The target was a DUF6894 domain-containing protein from Bradyrhizobium.

Target sequence: MGRYYFHIRLREQLITDLEGSDFCDLAAARLEALAAARHILADAIRSGNENIPDAFVLADSEGRELESVPLASVLPDRLKH

Starting nanobody, numbered sequentially rather than by an antibody scheme: QVQLVESGGGLVQPGGSLRLSCAASGFDFLYFVIYWVRQAPGKGPEWLSHMNLARNLIKYTDSVKGRFTISRDNAKNTLYLQMNSLKPDDTAVYYCVARPINELDLEYWGQGTQVTVSS

This is the structural model for those sequences.
Amino acid sequence: MGRYYFHIRLREQLITDLEGSDFCDLAAARLEALAAARHILADAIRSGNENIPDAFVLADSEGRELESVPLASVLPDRLKH
Amino acid sequence: QVQLVESGGGLVQPGGSLRLSCAASGFDFLYFVIYWVRQAPGKGPEWLSHMNLARNLIKYTDSVKGRFTISRDNAKNTLYLQMNSLKPDDTAVYYCVARPINELDLEYWGQGTQVTVSS
Repeated sequence: MGRYYFHIRLREQLITDLEGSDFCDLAAARLEALAAARHILADAIRSGNENIPDAFVLADSEGRELESVPLASVLPDRLKH
Repeated sequence: QVQLVESGGGLVQPGGSLRLSCAASGFDFLYFVIYWVRQAPGKGPEWLSHMNLARNLIKYTDSVKGRFTISRDNAKNTLYLQMNSLKPDDTAVYYCVARPINELDLEYWGQGTQVTVSS
């Protein structure tokens, strides 16, 4: 059980998540990041918005970056070009 | 420039329903936490709910949970508050408030919309 933060990578910028949430482990936090990524991409497609974030960067309460979750990773492999 | 315009307030009988709108401009909801806040006569502000779209996260205070629902139309950059089972205690001016996800000391407020629940 720990607190995880979902920072947003937008090109060279890291937009920090100041809220965070508690999860059992990193794997649970990753599932949440994947769900959020799917939501963002679906809205972007629906709206035609091409200015979307590159990735979530998961971090712990000490600010350590634990994992990068690219938004593109939720796309079917045939669309990842 | 960040702008928020609330609408949809009015007079309604107890048990009734009302839907408020918050039309936003000058920012993308994805990079802000959006709140609904109300202020009743003689009381301080009550922060009812918030939406962190990047986190796909919506939370409600206990006083409105189950009765109020946030929804959005990102194509119109508009947030909605559906209010059901309204009570006289819900009478207040309702505001939407925006804070950047990475700078919670900055707040942008709408003008407010009056909701009156009276028999």

Every structure and outcome here reflects a computational prediction of the interface, and none was measured in a laboratory.

The first design made two replacements in the nanobody, Y31→F in CDR1 and L57→Y in CDR2. Y31 had rested against target I8, I15 and P53, while L57 only grazed target E19. Computed binding went down. F31 lay against target I8, L10 and I15, and Y57 remained at the fringe of E19. Either the missing hydroxyl at 31 or the added bulk at 57 could have been responsible.

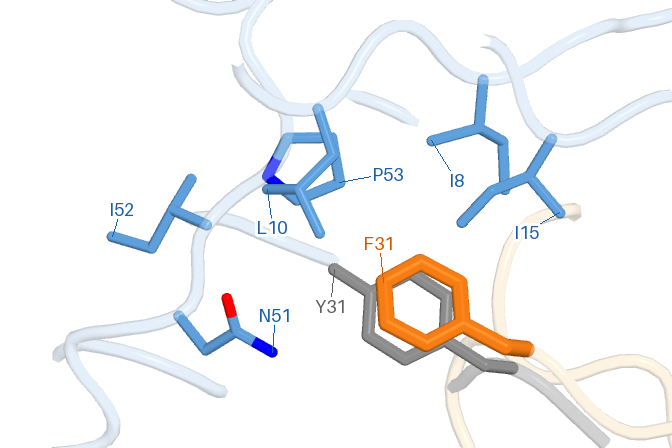
Binder Y31→F beside target I8, L10, I15 and P53, with the old side chain gray, the new one orange and target residues blue. These views use one predicted model apiece and draw its polar contacts as dashes; the discussion ignores those that don't recur across predictions.

With the starting nanobody still the parent, the next design combined H50→K, R55→A and L104→F. In CDR2, H50 had hydrogen-bonded to target E19, and R55 had packed against target F6, hydrogen-bonded to S21 and formed a salt bridge with D17. L104, in CDR3, had touched target L18. The modelled interface deteriorated sharply. K50 paired with target E19 but came near the like charge of R3, F104 covered target L18 and E19, and A55 merely brushed target H39. Losing the arginine's contacts was a plausible cost, though it was not tested alone.

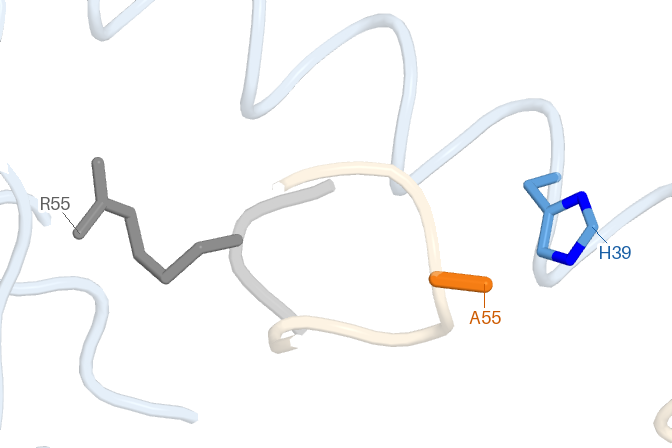
Binder R55→A near target H39, with the parent superimposed on the new pose.

L57→K was then paired with I101→M in CDR3. L57 had hardly reached target E19, and I101 had leaned on target I15. Predicted affinity was higher, and this design became the parent. K57 formed a salt bridge with target E32, while M101 spread over target I8, I15 and D17 and made a main-chain hydrogen bond to the backbone of L18. A complementary charge and a longer, unbranched hydrophobic side chain may both have helped.

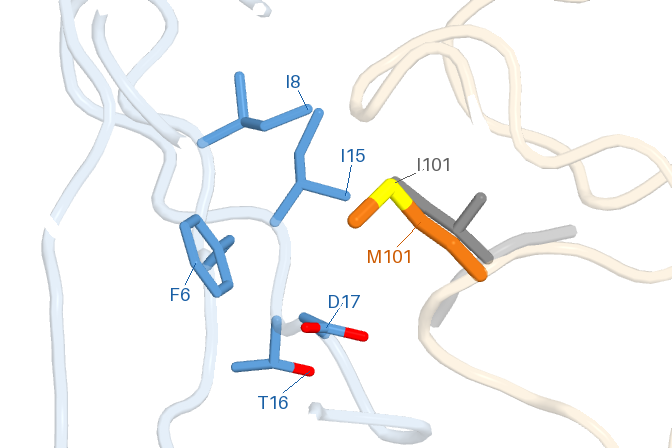
Binder I101→M among target F6, I8, I15, T16 and D17.

Y31→S and R55→S shortened two large side chains. In the new parent, Y31 covered target I8, L10 and I15, and R55 contacted target F6 and S21. The modelled interface deteriorated. S31 retained only target I15, although S55 kept target F6 and S21 and added F23. The salt bridges from binder K57 and R72 also disappeared. Uncovering the hydrophobic patch beneath Y31 probably contributed.

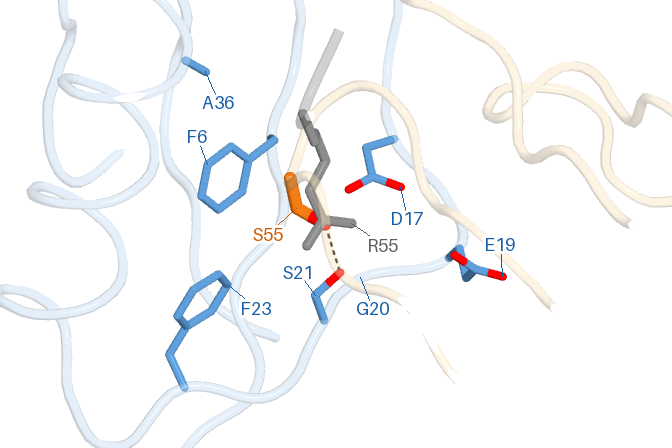
Binder R55→S with target F6, S21 and F23 nearby.

Another design introduced Y31→W and M101→V, where both old residues had shared target I8 and I15, and M101 had also bonded to the backbone of target L18. Computed binding fell steeply. The nanobody could not be placed reliably, so there were no new contacts to interpret. Tryptophan may have crowded the patch, or valine may have been too short to span it.

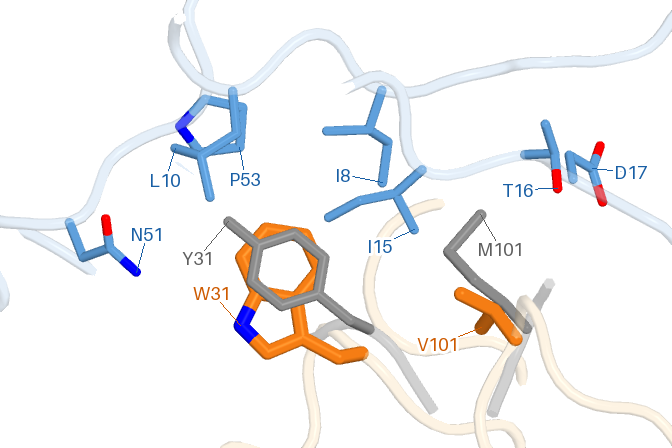
Binder Y31→W and M101→V with target I8, L10, I15 and D17.

Y31→M came with A54→I in CDR2. Y31 had sat on target I8, L10 and I15, while A54 made only glancing contact with target I8, A36, I40 and F56. Predicted affinity was much lower. M31 kept target I8 and I15, and I54 pressed against target I8, I40, P53 and F56, but binder L30 lost its hold on I40 and P53. The isoleucine seemed to gain its contacts by displacing a neighbour.

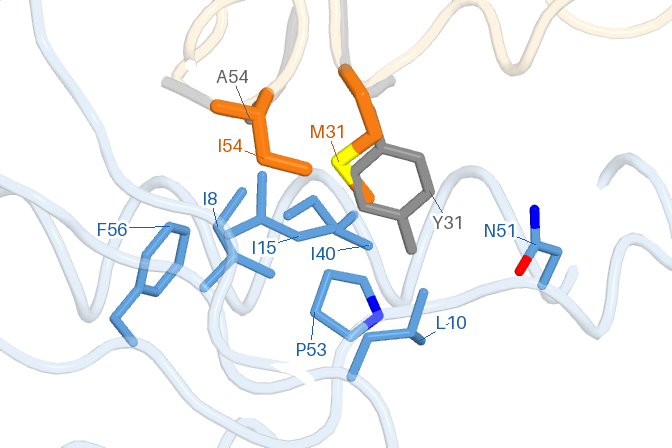
Binder Y31→M and A54→I among target I8, I15, I40, P53 and F56.

The adjacent CDR2 replacements N56→Q and K57→T followed. N56 had packed against and hydrogen-bonded to target H39, and K57 had paired with target E32. Computed binding dropped. Q56 touched target A36 and H39 without the hydrogen bond, and T57 found no lasting partner. Binder R55 picked up salt bridges to target D17 and E19, but these apparently did not offset the polar contacts lost along the helix.

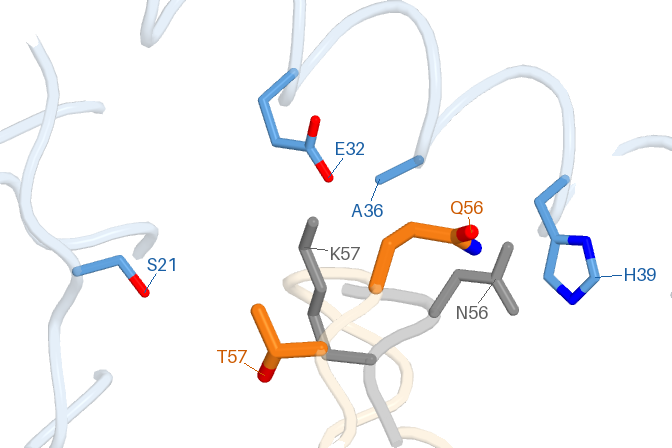
Binder N56→Q and K57→T near target S21, E32, A36 and H39.

A54→W, K57→Y and M101→A were made together. A54 had sat loosely by target I8, A36, I40 and F56, K57 had engaged target E32, and M101 had covered target I8, I15 and D17. The modelled interface deteriorated severely, and no dependable binding orientation emerged. An oversized ring at 54, the lost charge at 57 and the truncation at 101 were all possible causes.

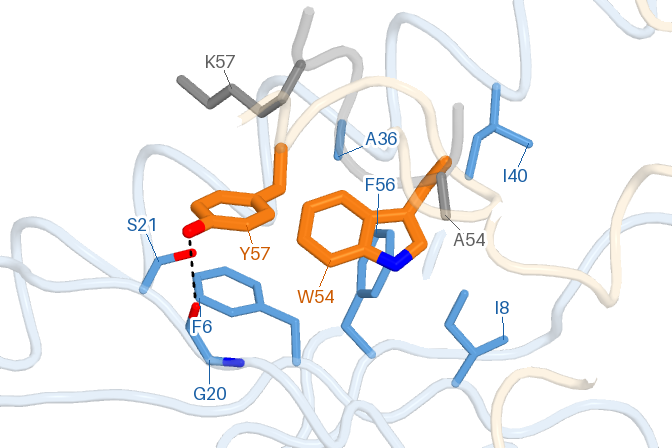
Binder A54→W and K57→Y with target F6, I8, S21, A36, I40 and F56.

The next design carried H50→K, A54→V and N56→H. H50 and N56 had hydrogen-bonded to target E19 and H39 respectively, and A54 had skimmed the surface around target I8 and F56. Predicted affinity was essentially unchanged, and the parent was kept. K50 made a salt bridge to target E19, V54 settled against target I8 and F56, and H56 touched target H39 without a hydrogen bond. Binder M101 lost its backbone bond to target L18, so gains and losses may have cancelled.

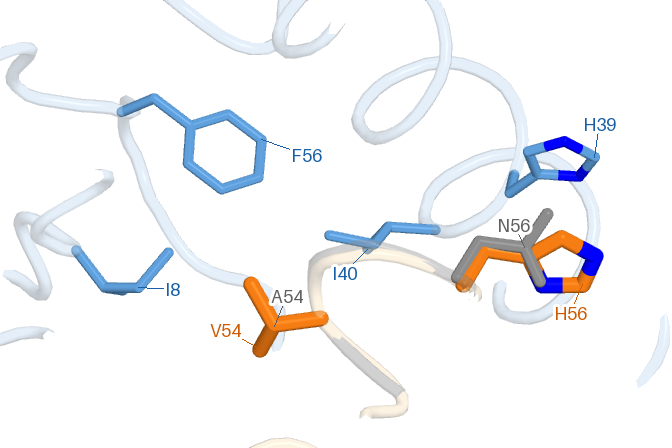
Binder A54→V and N56→H beside target I8, H39, I40 and F56.

Y31→R, A54→T and L104→A changed one position in each CDR. Y31 had covered target I8, L10 and I15, A54 had lain lightly near target I40 and F56, and L104 had met target L18. Computed binding went down sharply, leaving no trustworthy model of the complex. All three replacements put a more polar or smaller side chain against hydrophobic surface, which could explain the decline.

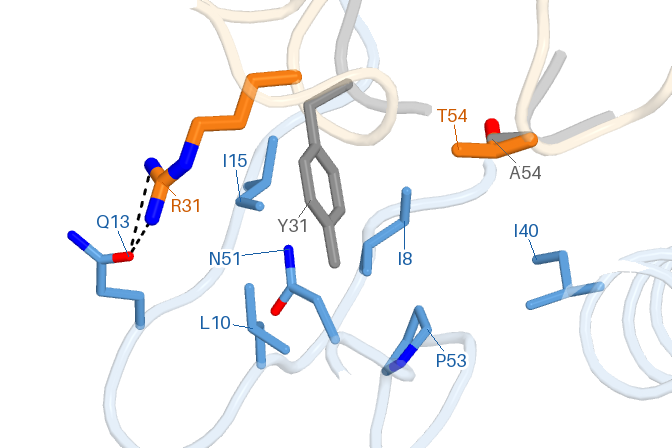
Binder Y31→R and A54→T with target I8, L10, I15, I40 and P53.

R55→K was combined with N102→Q and L104→V in CDR3. R55 had contacted target F6 and S21, N102 had rested on target I15 and T16, and L104 on target L18. Here predicted affinity was far lower. K55 touched target F6 and D17 but lacked the bond to S21, Q102 kept only target I15, and V104 made no consistent contact. Binder M101 also lost its backbone bond, suggesting that CDR3 had loosened from the target loop around L18.

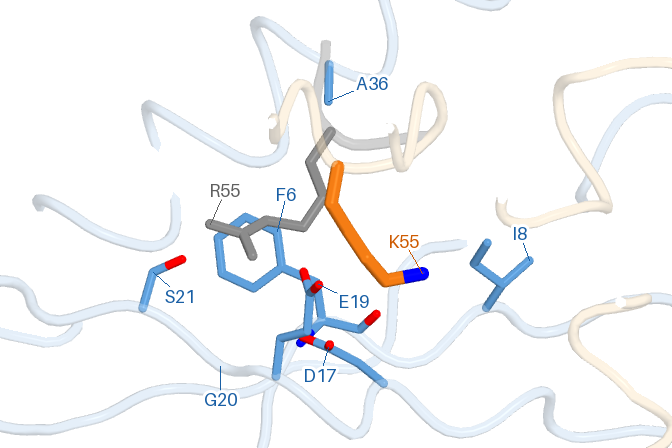
Binder R55→K near target F6, D17, E19 and S21.

F29→M in CDR1 was tried with N102→D and E103→N in CDR3. F29 had no regular target partner, N102 lay against target I15 and T16, and E103 just reached target L18. The modelled interface improved, and all three replacements passed into the new parent. Each new residue behaved like the one it replaced, so the contacts did not explain the gain. Moving the negative charge or subtly reshaping a loop might have mattered.

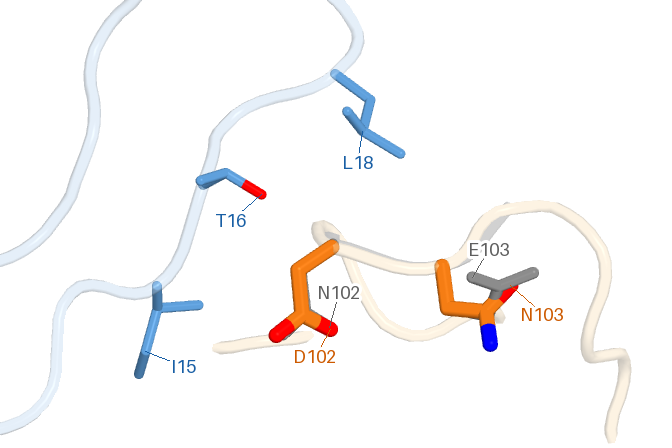
Binder N102→D and E103→N beside target I15, T16 and L18.

Y31→L, L53→T and R55→M came next. Y31 had covered target I8, L10 and I15, and L53, in CDR2, had grazed target H39. In this parent R55 formed a salt bridge with target E32 as well as contacting F6 and S21. Computed binding declined. L31 reached only target I8, T53 had no stable contact, and M55 lay against target F6, E32, A36 and F56. That extra packing seemingly could not replace the aromatic coverage and polar bonds given up.

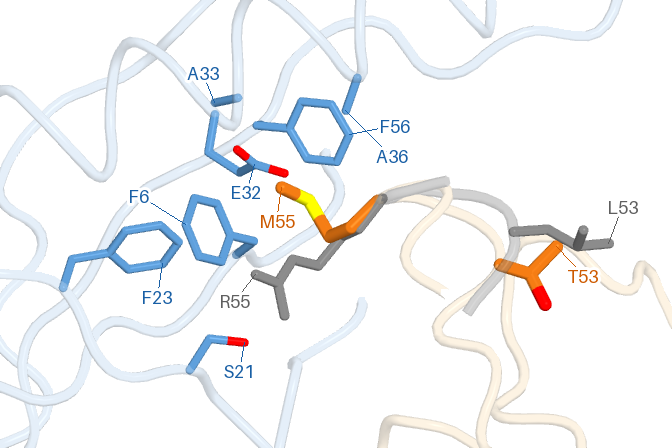
Binder R55→M and L53→T with target F6, S21, E32, A36 and F56.

L30→N in CDR1 was paired with A54→V. L30 had packed against target I40 and P53, and A54 had lightly touched the adjoining surface. The modelled interface deteriorated greatly. V54 engaged target I8, I40 and F56, but N30 made no lasting contact, and binder N56 and R72 lost bonds to target H39 and D43 respectively. Since valine at 54 had appeared in a design with no net change, the loss of hydrophobic L30 was the likelier cause.

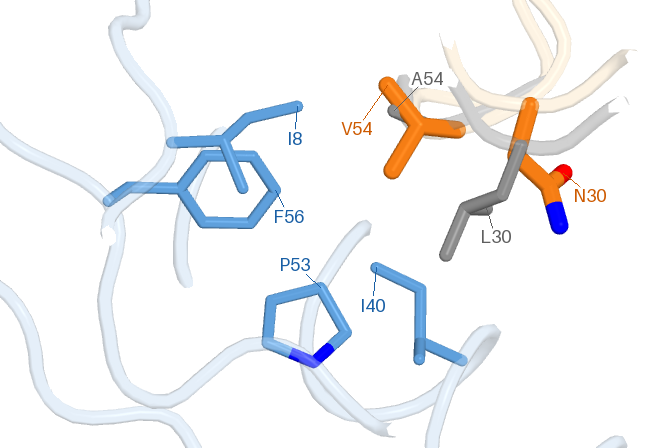
Binder A54→V and L30→N among target I8, I40, P53 and F56.

D102→F and N103→M made CDR3 more hydrophobic. D102 had lain against target I15 and T16, with N103 at the edge of target L18. Predicted affinity was much lower, and the nanobody's placement became uncertain. These positions may be partly exposed to solvent and better served by polar residues, but there were no reliable contacts to check that against.

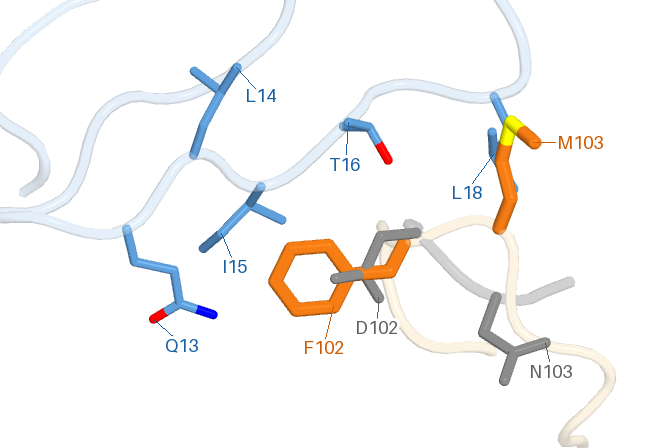
Binder D102→F and N103→M near target I15, T16 and L18, with the variant superimposed on the parent's pose.

Another design brought together F32→Y in CDR1, A54→G and the reversion D102→N. F32 had made no persistent contact, A54 had brushed target I8, A36, I40 and F56, and D102 had touched target I15 and T16. Computed binding went down. Y32 stayed unengaged, G54 no longer brushed target I8, and N102 kept the same partners. Such small changes offered little explanation, though glycine may have made CDR2 more flexible or the charge at 102 may have been useful.

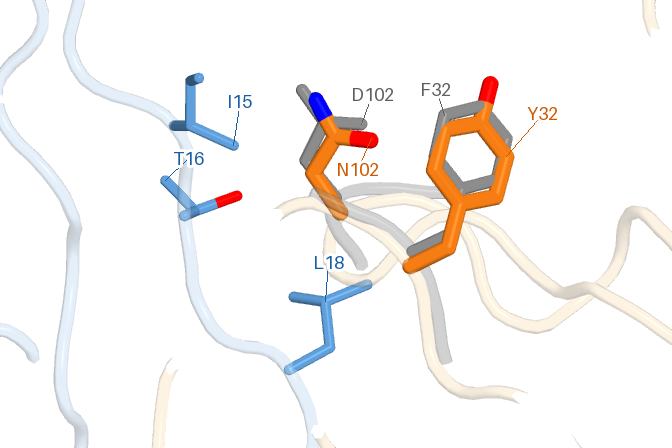
Binder D102→N and F32→Y with target I15, T16 and L18.

R55→T and N103→S introduced small hydroxyl side chains. R55 had engaged target F6, S21 and E32, whereas N103 scarcely met target L18. The modelled interface deteriorated. T55 kept only target F6, S103 remained peripheral, and binder N56 and R72 lost their hydrogen bonds to target H39. The arginine's reach and polar bonds had probably helped seat CDR2 against the helix.

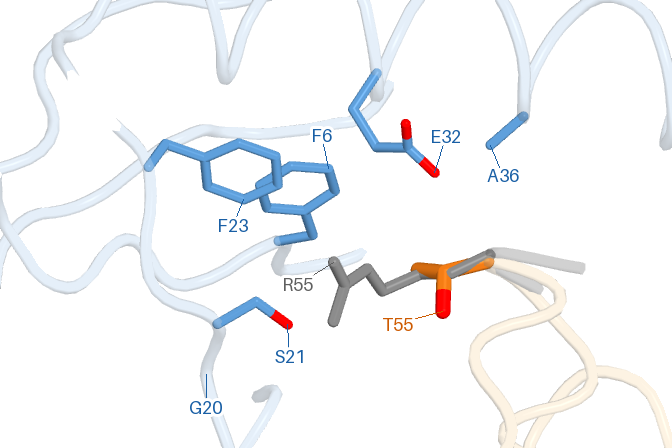
Binder R55→T near target F6, S21, F23, E32 and A36.

The best design overall carried F29→M, L57→K, I101→M, N102→D and E103→N. Its predicted affinity was far higher than the starting nanobody's, and its interface was modelled with confidence.

Its sequence was: QVQLVESGGGLVQPGGSLRLSCAASGFDMLYFVIYWVRQAPGKGPEWLSHMNLARNKIKYTDSVKGRFTISRDNAKNTLYLQMNSLKPDDTAVYYCVARPMDNLDLEYWGQGTQVTVSS

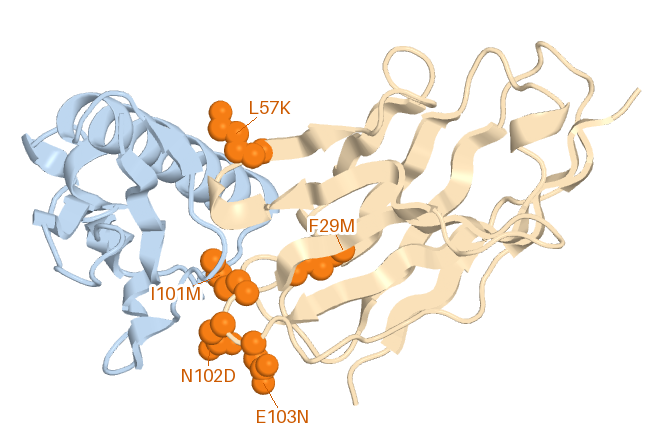
The whole final complex, with the target pale blue, the binder pale orange and side chains that differ from the start as orange spheres.

Because replacements always came in groups, the preferences at single positions remained inferences. The predictions favored a binder that covered the target's hydrophobic surface with well-fitted side chains: leucine at 30 against target I40 and P53, tyrosine at 31 over target I8, L10 and I15, and leucine at 104 on target L18. Position 101 suited a long, flexible methionine, accompanied by a backbone bond to target L18. Alanine fitted at 54, with valine tolerated in one combination.

Around that core, the predictions favored complementary polar groups. Binder H50 and N52 hydrogen-bonded to target E19, R55 spanned target F6, S21 and E32, and K57 added positive charge opposite E32. Further along the helix, binder N56 and the framework residues R72 and N74 held target H39 and D43. Small polar residues, aspartate and asparagine, did best at binder 102 and 103.

Computed binding was lower in every design that replaced binder L30, Y31, R55 or L104, removed the lysine at 57 or shortened M101. It also fell in designs with glycine, threonine, isoleucine or tryptophan at 54, or with large hydrophobic residues at 102 and 103. In these models, new packing was generally a poor trade when it cost an established hydrophobic contact or polar bond.